# Side-chain swaps in a nanobody against a CZB domain

The target was a CZB domain-containing protein from Alteromonadales.

Target sequence: MASTSKMMADVISAASMSTFVQTVKLDHLVWKVNIYKAIREGNEGDESKFADHHQCRLGKWYYEGEGKADFSNYGDYKRLESPHAKVHESGISALRASARGDKETLISMLANMENASMEVFDCLNGLDSKMRAP

Starting nanobody, numbered sequentially along the chain: EVQLVESGGGLVQAGGSLRLSCAASGFTSDDIDYTWYRQAPGKEREWVAAIWSGDFTFYADSVKGRFTISRDNSKNTVYLQMNSLKPEDTAVYYCNVDEYSADSHAPGYWGQGTQVTVSS

Computed backbone of the complex, before any changes:
Amino acid sequence: MASTSKMMADVISAASMSTFVQTVKLDHLVWKVNIYKAIREGNEGDESKFADHHQCRLGKWYYEGEGKADFSNYGDYKRLESPHAKVHESGISALRASARGDKETLISMLANMENASMEVFDCLNGLDSKMRAP
Amino acid sequence: EVQLVESGGGLVQAGGSLRLSCAASGFTSDDIDYTWYRQAPGKEREWVAAIWSGDFTFYADSVKGRFTISRDNSKNTVYLQMNSLKPEDTAVYYCNVDEYSADSHAPGYWGQGTQVTVSS
């Protein structure tokens, strides 16, 4: 019974990591969609409504939660911080550029945001993969 | 306006169980993320377990298989069922509560803490 309970907890833990990765990917997709929506609708004015990279769930996991406690020695964890910050910083910079009519900067910052977002997803996939490796 | 009431701490022998509760009120959203932290004397505060909007649950390795987090949304209350307690679990346990949003985030709120003491 005790051995079976531990095995079940380990299986649940691995599934929880995959679920977490999917959840924070979705969080960041929604975050980006809302950046684009604000630009489209002309609602760029209150950038403080958008979470920065410490305030989002991935950030809380990274700086205060399970990530810091249990994953800080993983290469993909160490690699994650820079692109994650860049997603949020580039998105906010895009809002600012849009508000002032600077189309060239807007396009550049959105491209930076999307490129950083892809790197974040790559890091998260790497963490997920390592938790499931034999 | 936001109020957190933590309860359920106490003194228990090793191997015993306790159930912590944190009742939250004053939030304007039904999407609430709950996190339990603990802090032993002379140590940094450590993350223990979380249950987030959408019922995603997370546990620190040191408590997996022994602690279970759950919530009752009708009472805006989170629970931490702590089984097979060890002296190493002795700490003040804190409830942290946030309103969830994917694109924005309100500041989180902390309870005053409840003492858990596990005697050998």

All structures and binding changes here were computed, not measured.

## W52Q

The predicted affinity of the W52Q mutant fell below that of the starting design. In the binder's CDR2, W52 had rested against the target's F20 and R57. Glutamine offers no ring to lay against a phenyl or guanidinium group, which may explain why the mutant could not be placed reliably on the target.

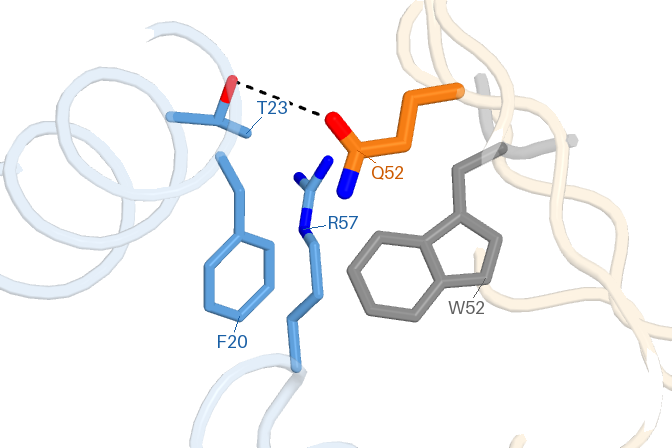
W52Q is shown near target F20, T23 and R57, with the old side chain gray, the new one orange and target residues blue. Each close-up shows one of several predicted models, with close polar atoms joined by dashes; the text goes by what most predictions agree on, which may be fewer bonds.

## W52K and F58M

According to the prediction, W52K with F58M made the binder worse at holding the target. Both CDR2 rings had touched target F20, and without them the binding mode was uncertain. Lysine may also have been repelled by target R57, but the effects of the two swaps could not be separated.

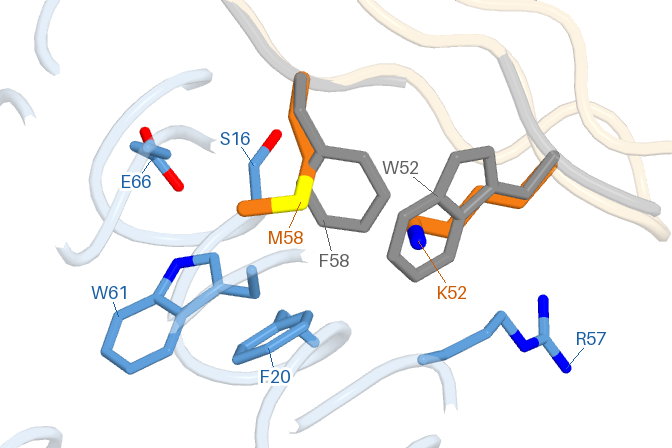
W52K and F58M, laid onto the earlier design's pose, are shown with target S16, F20, R57, W61 and E66.

## D98H

Swapping in D98H gave a weaker binder in the model. The CDR3 aspartate had formed a salt bridge with target K60. Histidine is bulkier and mostly uncharged, so it plausibly made a poor partner for the lysine, though no dependable complex emerged to show this.

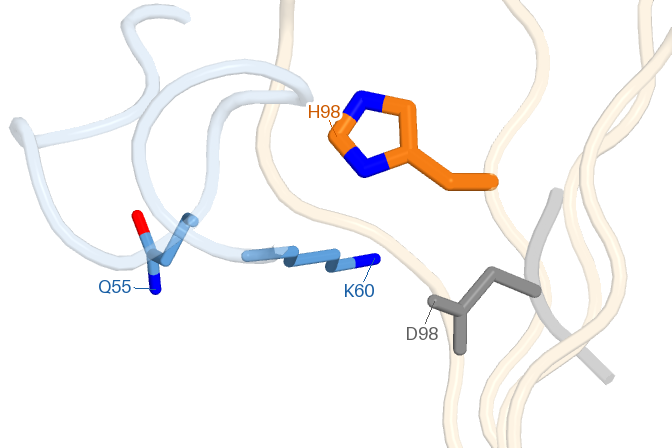
D98H is shown with target Q55 and K60.

## S53P

With S53P in place, the binder was predicted to underperform the running best, still the starting design. S53 in CDR2 had only grazed target R57, too little contact to explain why the mutant's position became uncertain. Proline restricts the backbone and may have disturbed the loop beside W52.

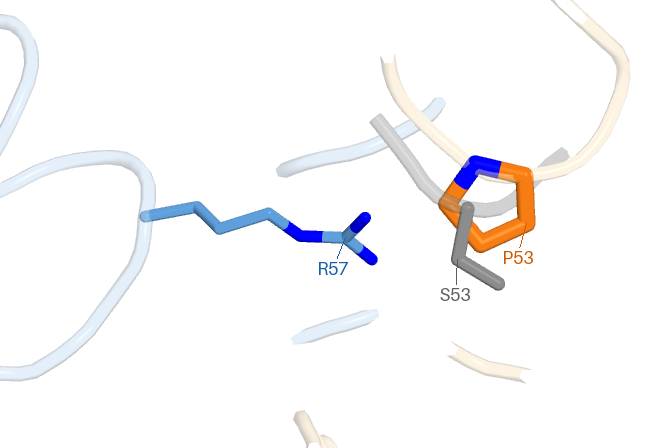
S53P is shown with target R57.

## Y100I

Predicted affinity diminished with Y100I. In CDR3, Y100 had lain against target D27 and R57 and hydrogen-bonded to both. Isoleucine has neither a flat ring nor a polar group to offer these charged neighbors, a possible reason that the model found no convincing arrangement.

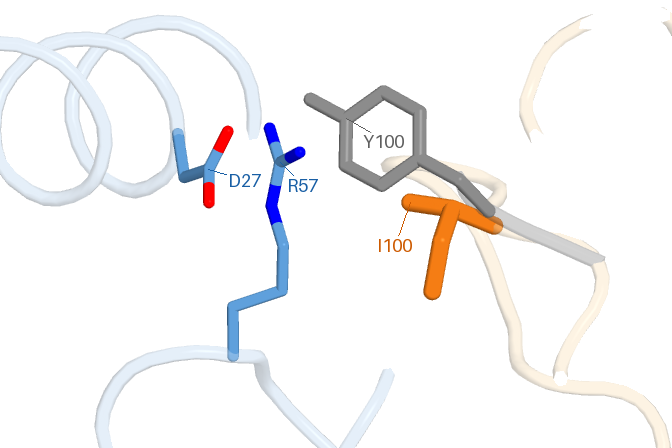
Y100I is shown with target D27 and R57.

## F58Q and S104G

According to the prediction, F58Q with S104G made the binder better at holding the target, and this mutant became the running best. Binder position 58 left target F20 to pack against E66 and hydrogen-bond with it, a natural pairing of amide and carboxylate. In CDR3, S104 had touched target K49 and bonded to its backbone, whereas glycine merely brushed A51.

Elsewhere, binder D31 gained a salt bridge with target R57, and binder A102 left target D27 and V30 for a backbone hydrogen bond to N34. Binder Y100 lost its bond to D27. Neither swap alone could be credited.

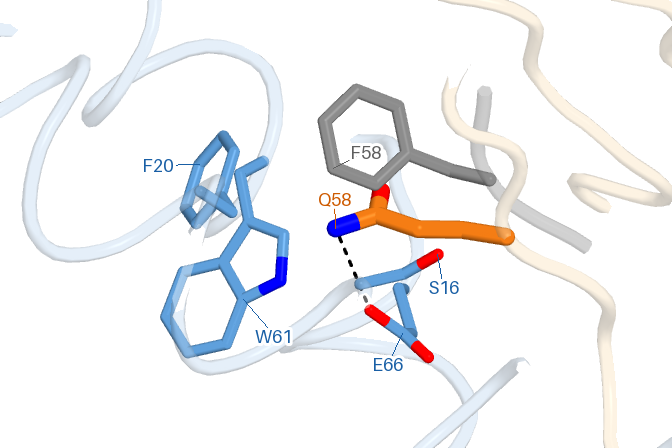
F58Q is shown with target S16, F20, W61 and E66.

## D103Y

Swapping in D103Y produced a far stronger binder in the model, and the new running best. In the preceding design, this CDR3 aspartate had packed only against target K49. Tyrosine spread across N34, K49 and F50, while its backbone hydrogen-bonded to that of target A51. Binder H105 also settled against target A51 and Q55. The broad ring probably filled this patch better and steadied the loop, outweighing framework contacts lost at target E64 and A69.

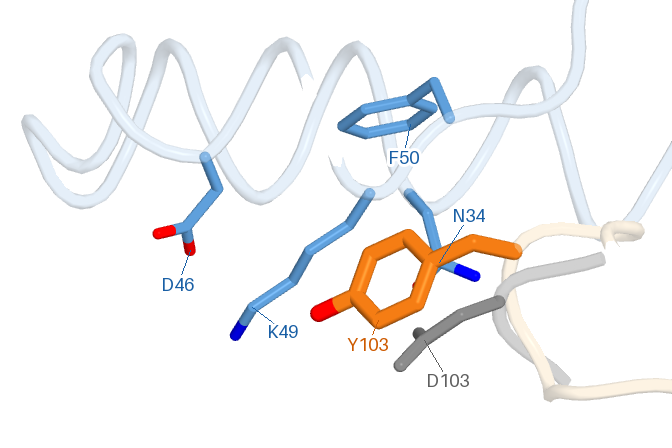
D103Y is shown with target N34, D46, K49 and F50.

## Y100L

With Y100L in place, the binder appeared in the model to underperform the running best. Y100 by then lay against target C56 and R57. Leucine kept only R57, and binder H105 slipped off target Q55. As with isoleucine, an aliphatic side chain seemed a poor substitute for a ring beside the arginine.

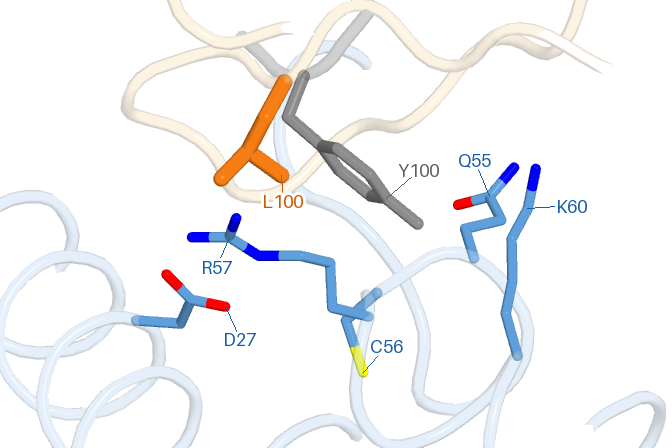
Y100L is shown with target D27, Q55, C56, R57 and K60.

## D33S and G104Y

Predicted affinity dropped sharply with D33S and G104Y. Binder D33, in CDR1, had formed a salt bridge with target R57, whereas serine made no lasting contact. G104 had skimmed target A51, Q55, C56 and R57. Tyrosine leaned on K49 instead, and binder A102 lost its bond to target N34. The added bulk may have shifted CDR3, but this mutant did not isolate either swap.

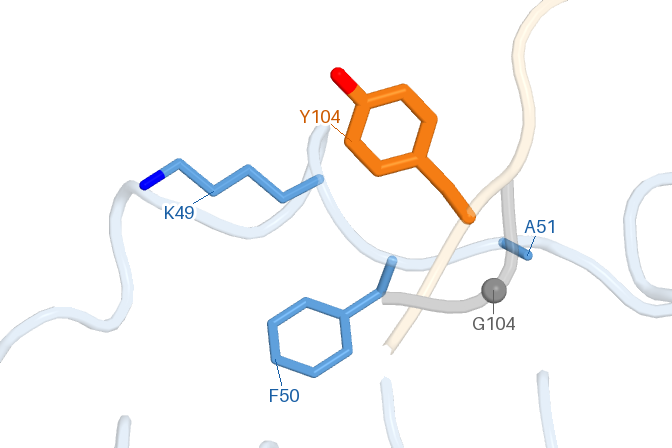
G104Y is shown with target K49, F50 and A51.

## Y103R

According to the prediction, Y103R loosened the binder's hold on the target. Arginine kept the tyrosine's contacts with target N34, K49 and F50 and the backbone bond to A51, so a change of partners did not explain the result. A flexible cation may suit the neighborhood of K49 less well than a neutral ring. Binder H105 also lost its packing on target A51 and Q55.

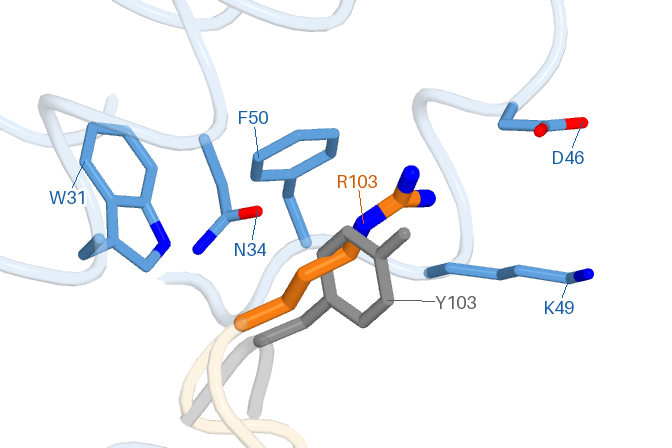
Y103R is shown with target W31, N34, D46, K49 and F50.

## D33S and Y103K

Swapping in D33S and Y103K left a much weaker binder in the model, with no trustworthy placement on the target. The pair removed both a salt bridge to target R57 and the ring covering N34, K49 and F50. The loss agreed with a dislike of cations at binder position 103, although D33S may have contributed.

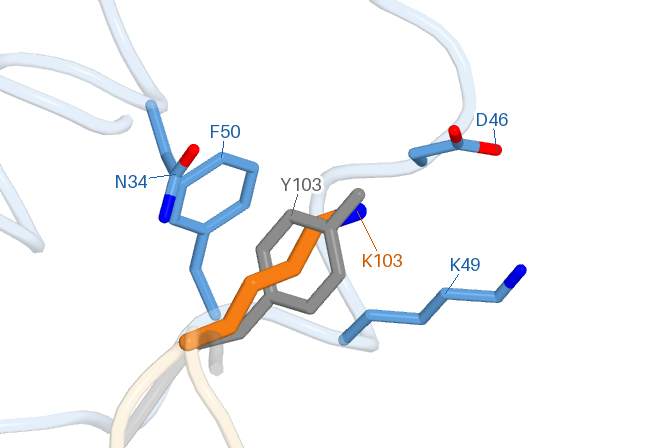
Y103K is shown with target N34, D46, K49 and F50.

## Y100H and A106R

With Y100H and A106R in place, the binder was predicted roughly to match the running best, and the pair was not kept. Histidine gave up target C56 but packed against D27 and R57 and hydrogen-bonded to D27, as a polar ring can. In CDR3, A106 had made a backbone hydrogen bond to target K60. Arginine instead lay along Q55, C56 and R57, bringing positive charges together. Gains and losses may have canceled.

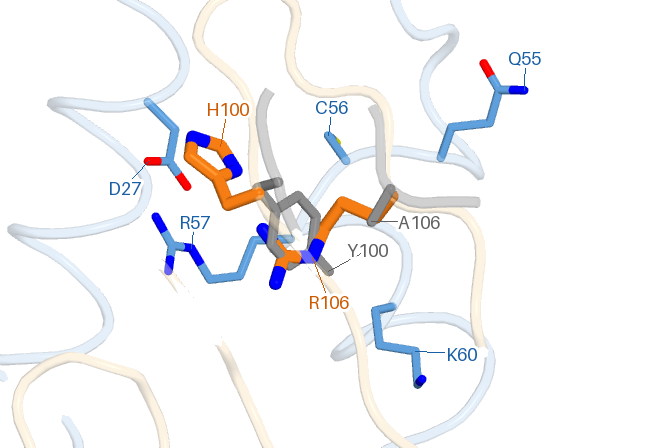
Y100H and A106R are shown with target D27, Q55, C56, R57 and K60.

## D33E

Predicted affinity diminished with D33E. The charge was unchanged, yet the salt bridge to target R57 gave way to a glancing contact. The extra methylene probably misplaced the carboxylate and may have been awkward to accommodate, a reminder that conserving charge need not conserve geometry.

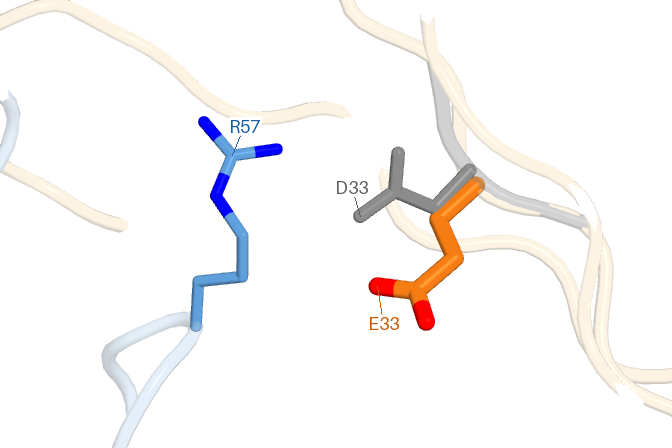
D33E is shown with target R57.

## D98S

According to the prediction, D98S made the binder about as good at holding the target, and the running best stayed unchanged. Serine still packed against target K60 and replaced the salt bridge with a hydrogen bond. Set beside the earlier histidine mutant, this suggested that a small polar partner mattered more here than a negative charge.

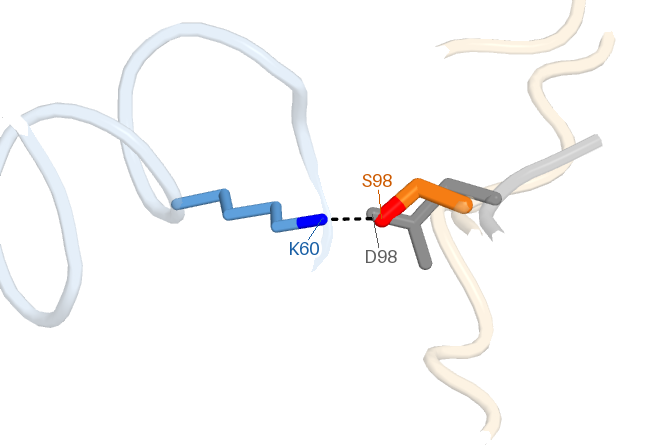
D98S is shown with target K60.

## D33S and F56L

Swapping in D33S and F56L left predicted binding much like that of the running best, and neither was carried forward. Serine again lost the salt bridge to target R57. In CDR2, F56 had touched target T19, while leucine reached S16, T19 and F20. Either the bridge was dispensable or the wider packing compensated for it, so D33S could not simply be blamed for the earlier large losses.

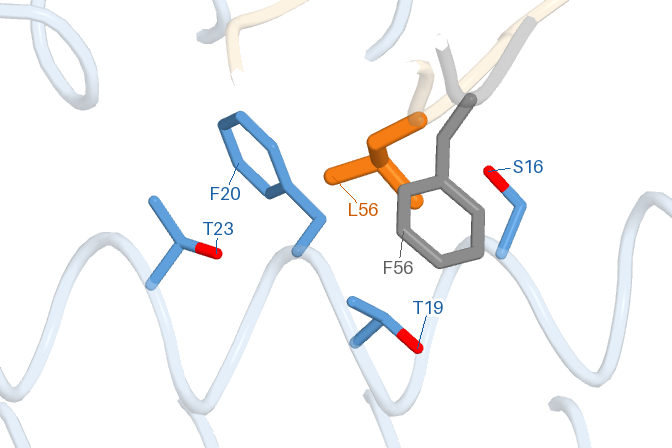
F56L is shown with target S16, T19, F20 and T23.

## W52Y

With W52Y in place, the binder was predicted to outbind the running best and replaced it. Tryptophan had by then been resting on target T19 and F20, whereas tyrosine packed against F20 and R57. Binder W47 and F56 gained contacts with target A69 and F20 respectively, and binder N96 hydrogen-bonded to target K60. Unlike glutamine or lysine, tyrosine preserved an aromatic face, and its smaller ring may have seated more comfortably.

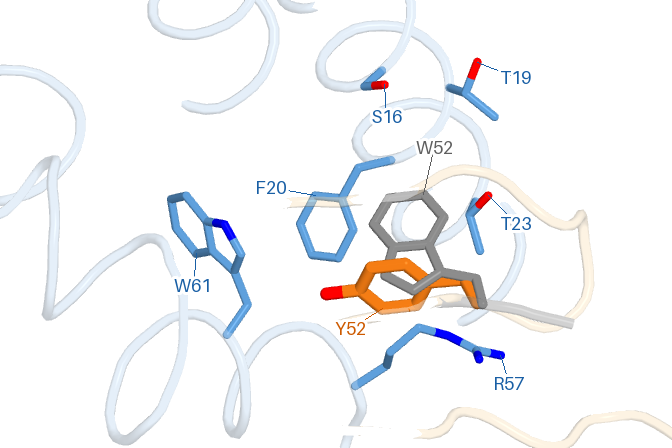
W52Y is shown with target S16, T19, F20, T23, R57 and W61.

## A102P

Predicted affinity was essentially retained with A102P, which was not adopted. Proline kept this CDR3 position's backbone hydrogen bond to target N34, although binder N96 lost its bond to target K60. The loop apparently tolerated the constraint without profiting from it.

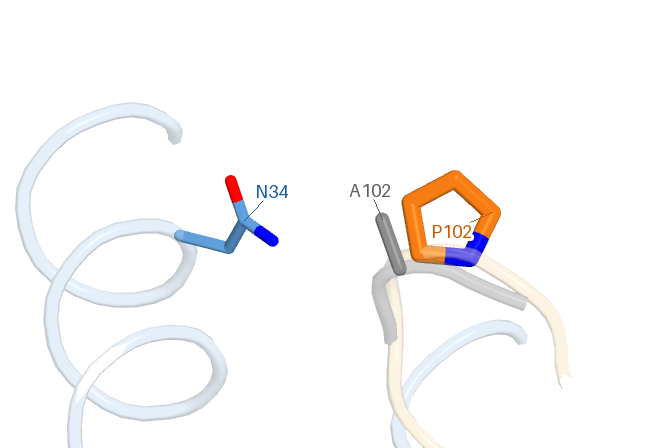
A102P is shown with target N34.

## What the target wants from a binder

The best design carried W52Y, F58Q, D103Y and S104G. It had a confidently modelled interface and was predicted to bind far better than the starting nanobody.

Final sequence: EVQLVESGGGLVQAGGSLRLSCAASGFTSDDIDYTWYRQAPGKEREWVAAIYSGDFTQYADSVKGRFTISRDNSKNTVYLQMNSLKPEDTAVYYCNVDEYSAYGHAPGYWGQGTQVTVSS

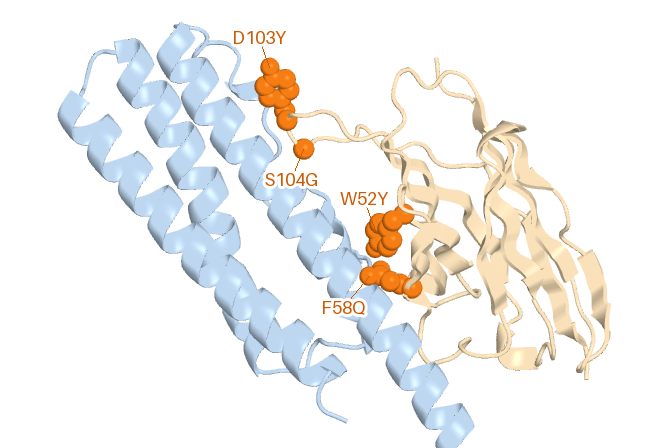
The whole final complex is shown with the target pale blue, the binder pale orange and side chains that differ from the start as orange spheres.

The predictions favored rings at three binder positions: tyrosine at 103 across target N34, K49 and F50, tyrosine at 52 against F20 and R57, and tyrosine, or possibly histidine, at 100 beside R57. Binder Q58, bonded to target E66, and the compact G104 were favored as a pair, while leucine at 56 appeared a possible alternative to phenylalanine against the T19 and F20 patch.

Around the target's positive charges, the predictions favored short polar partners. Binder D31 and D33 paired with R57, and either aspartate or serine at 98 served K60. They argued against aliphatic residues at binder position 100, glutamine at 52, proline at 53, histidine at 98, glutamate at 33 and arginine at 103. Lysine at 52 or 103 and tyrosine at 104 also looked unfavorable, though each was seen only alongside another swap.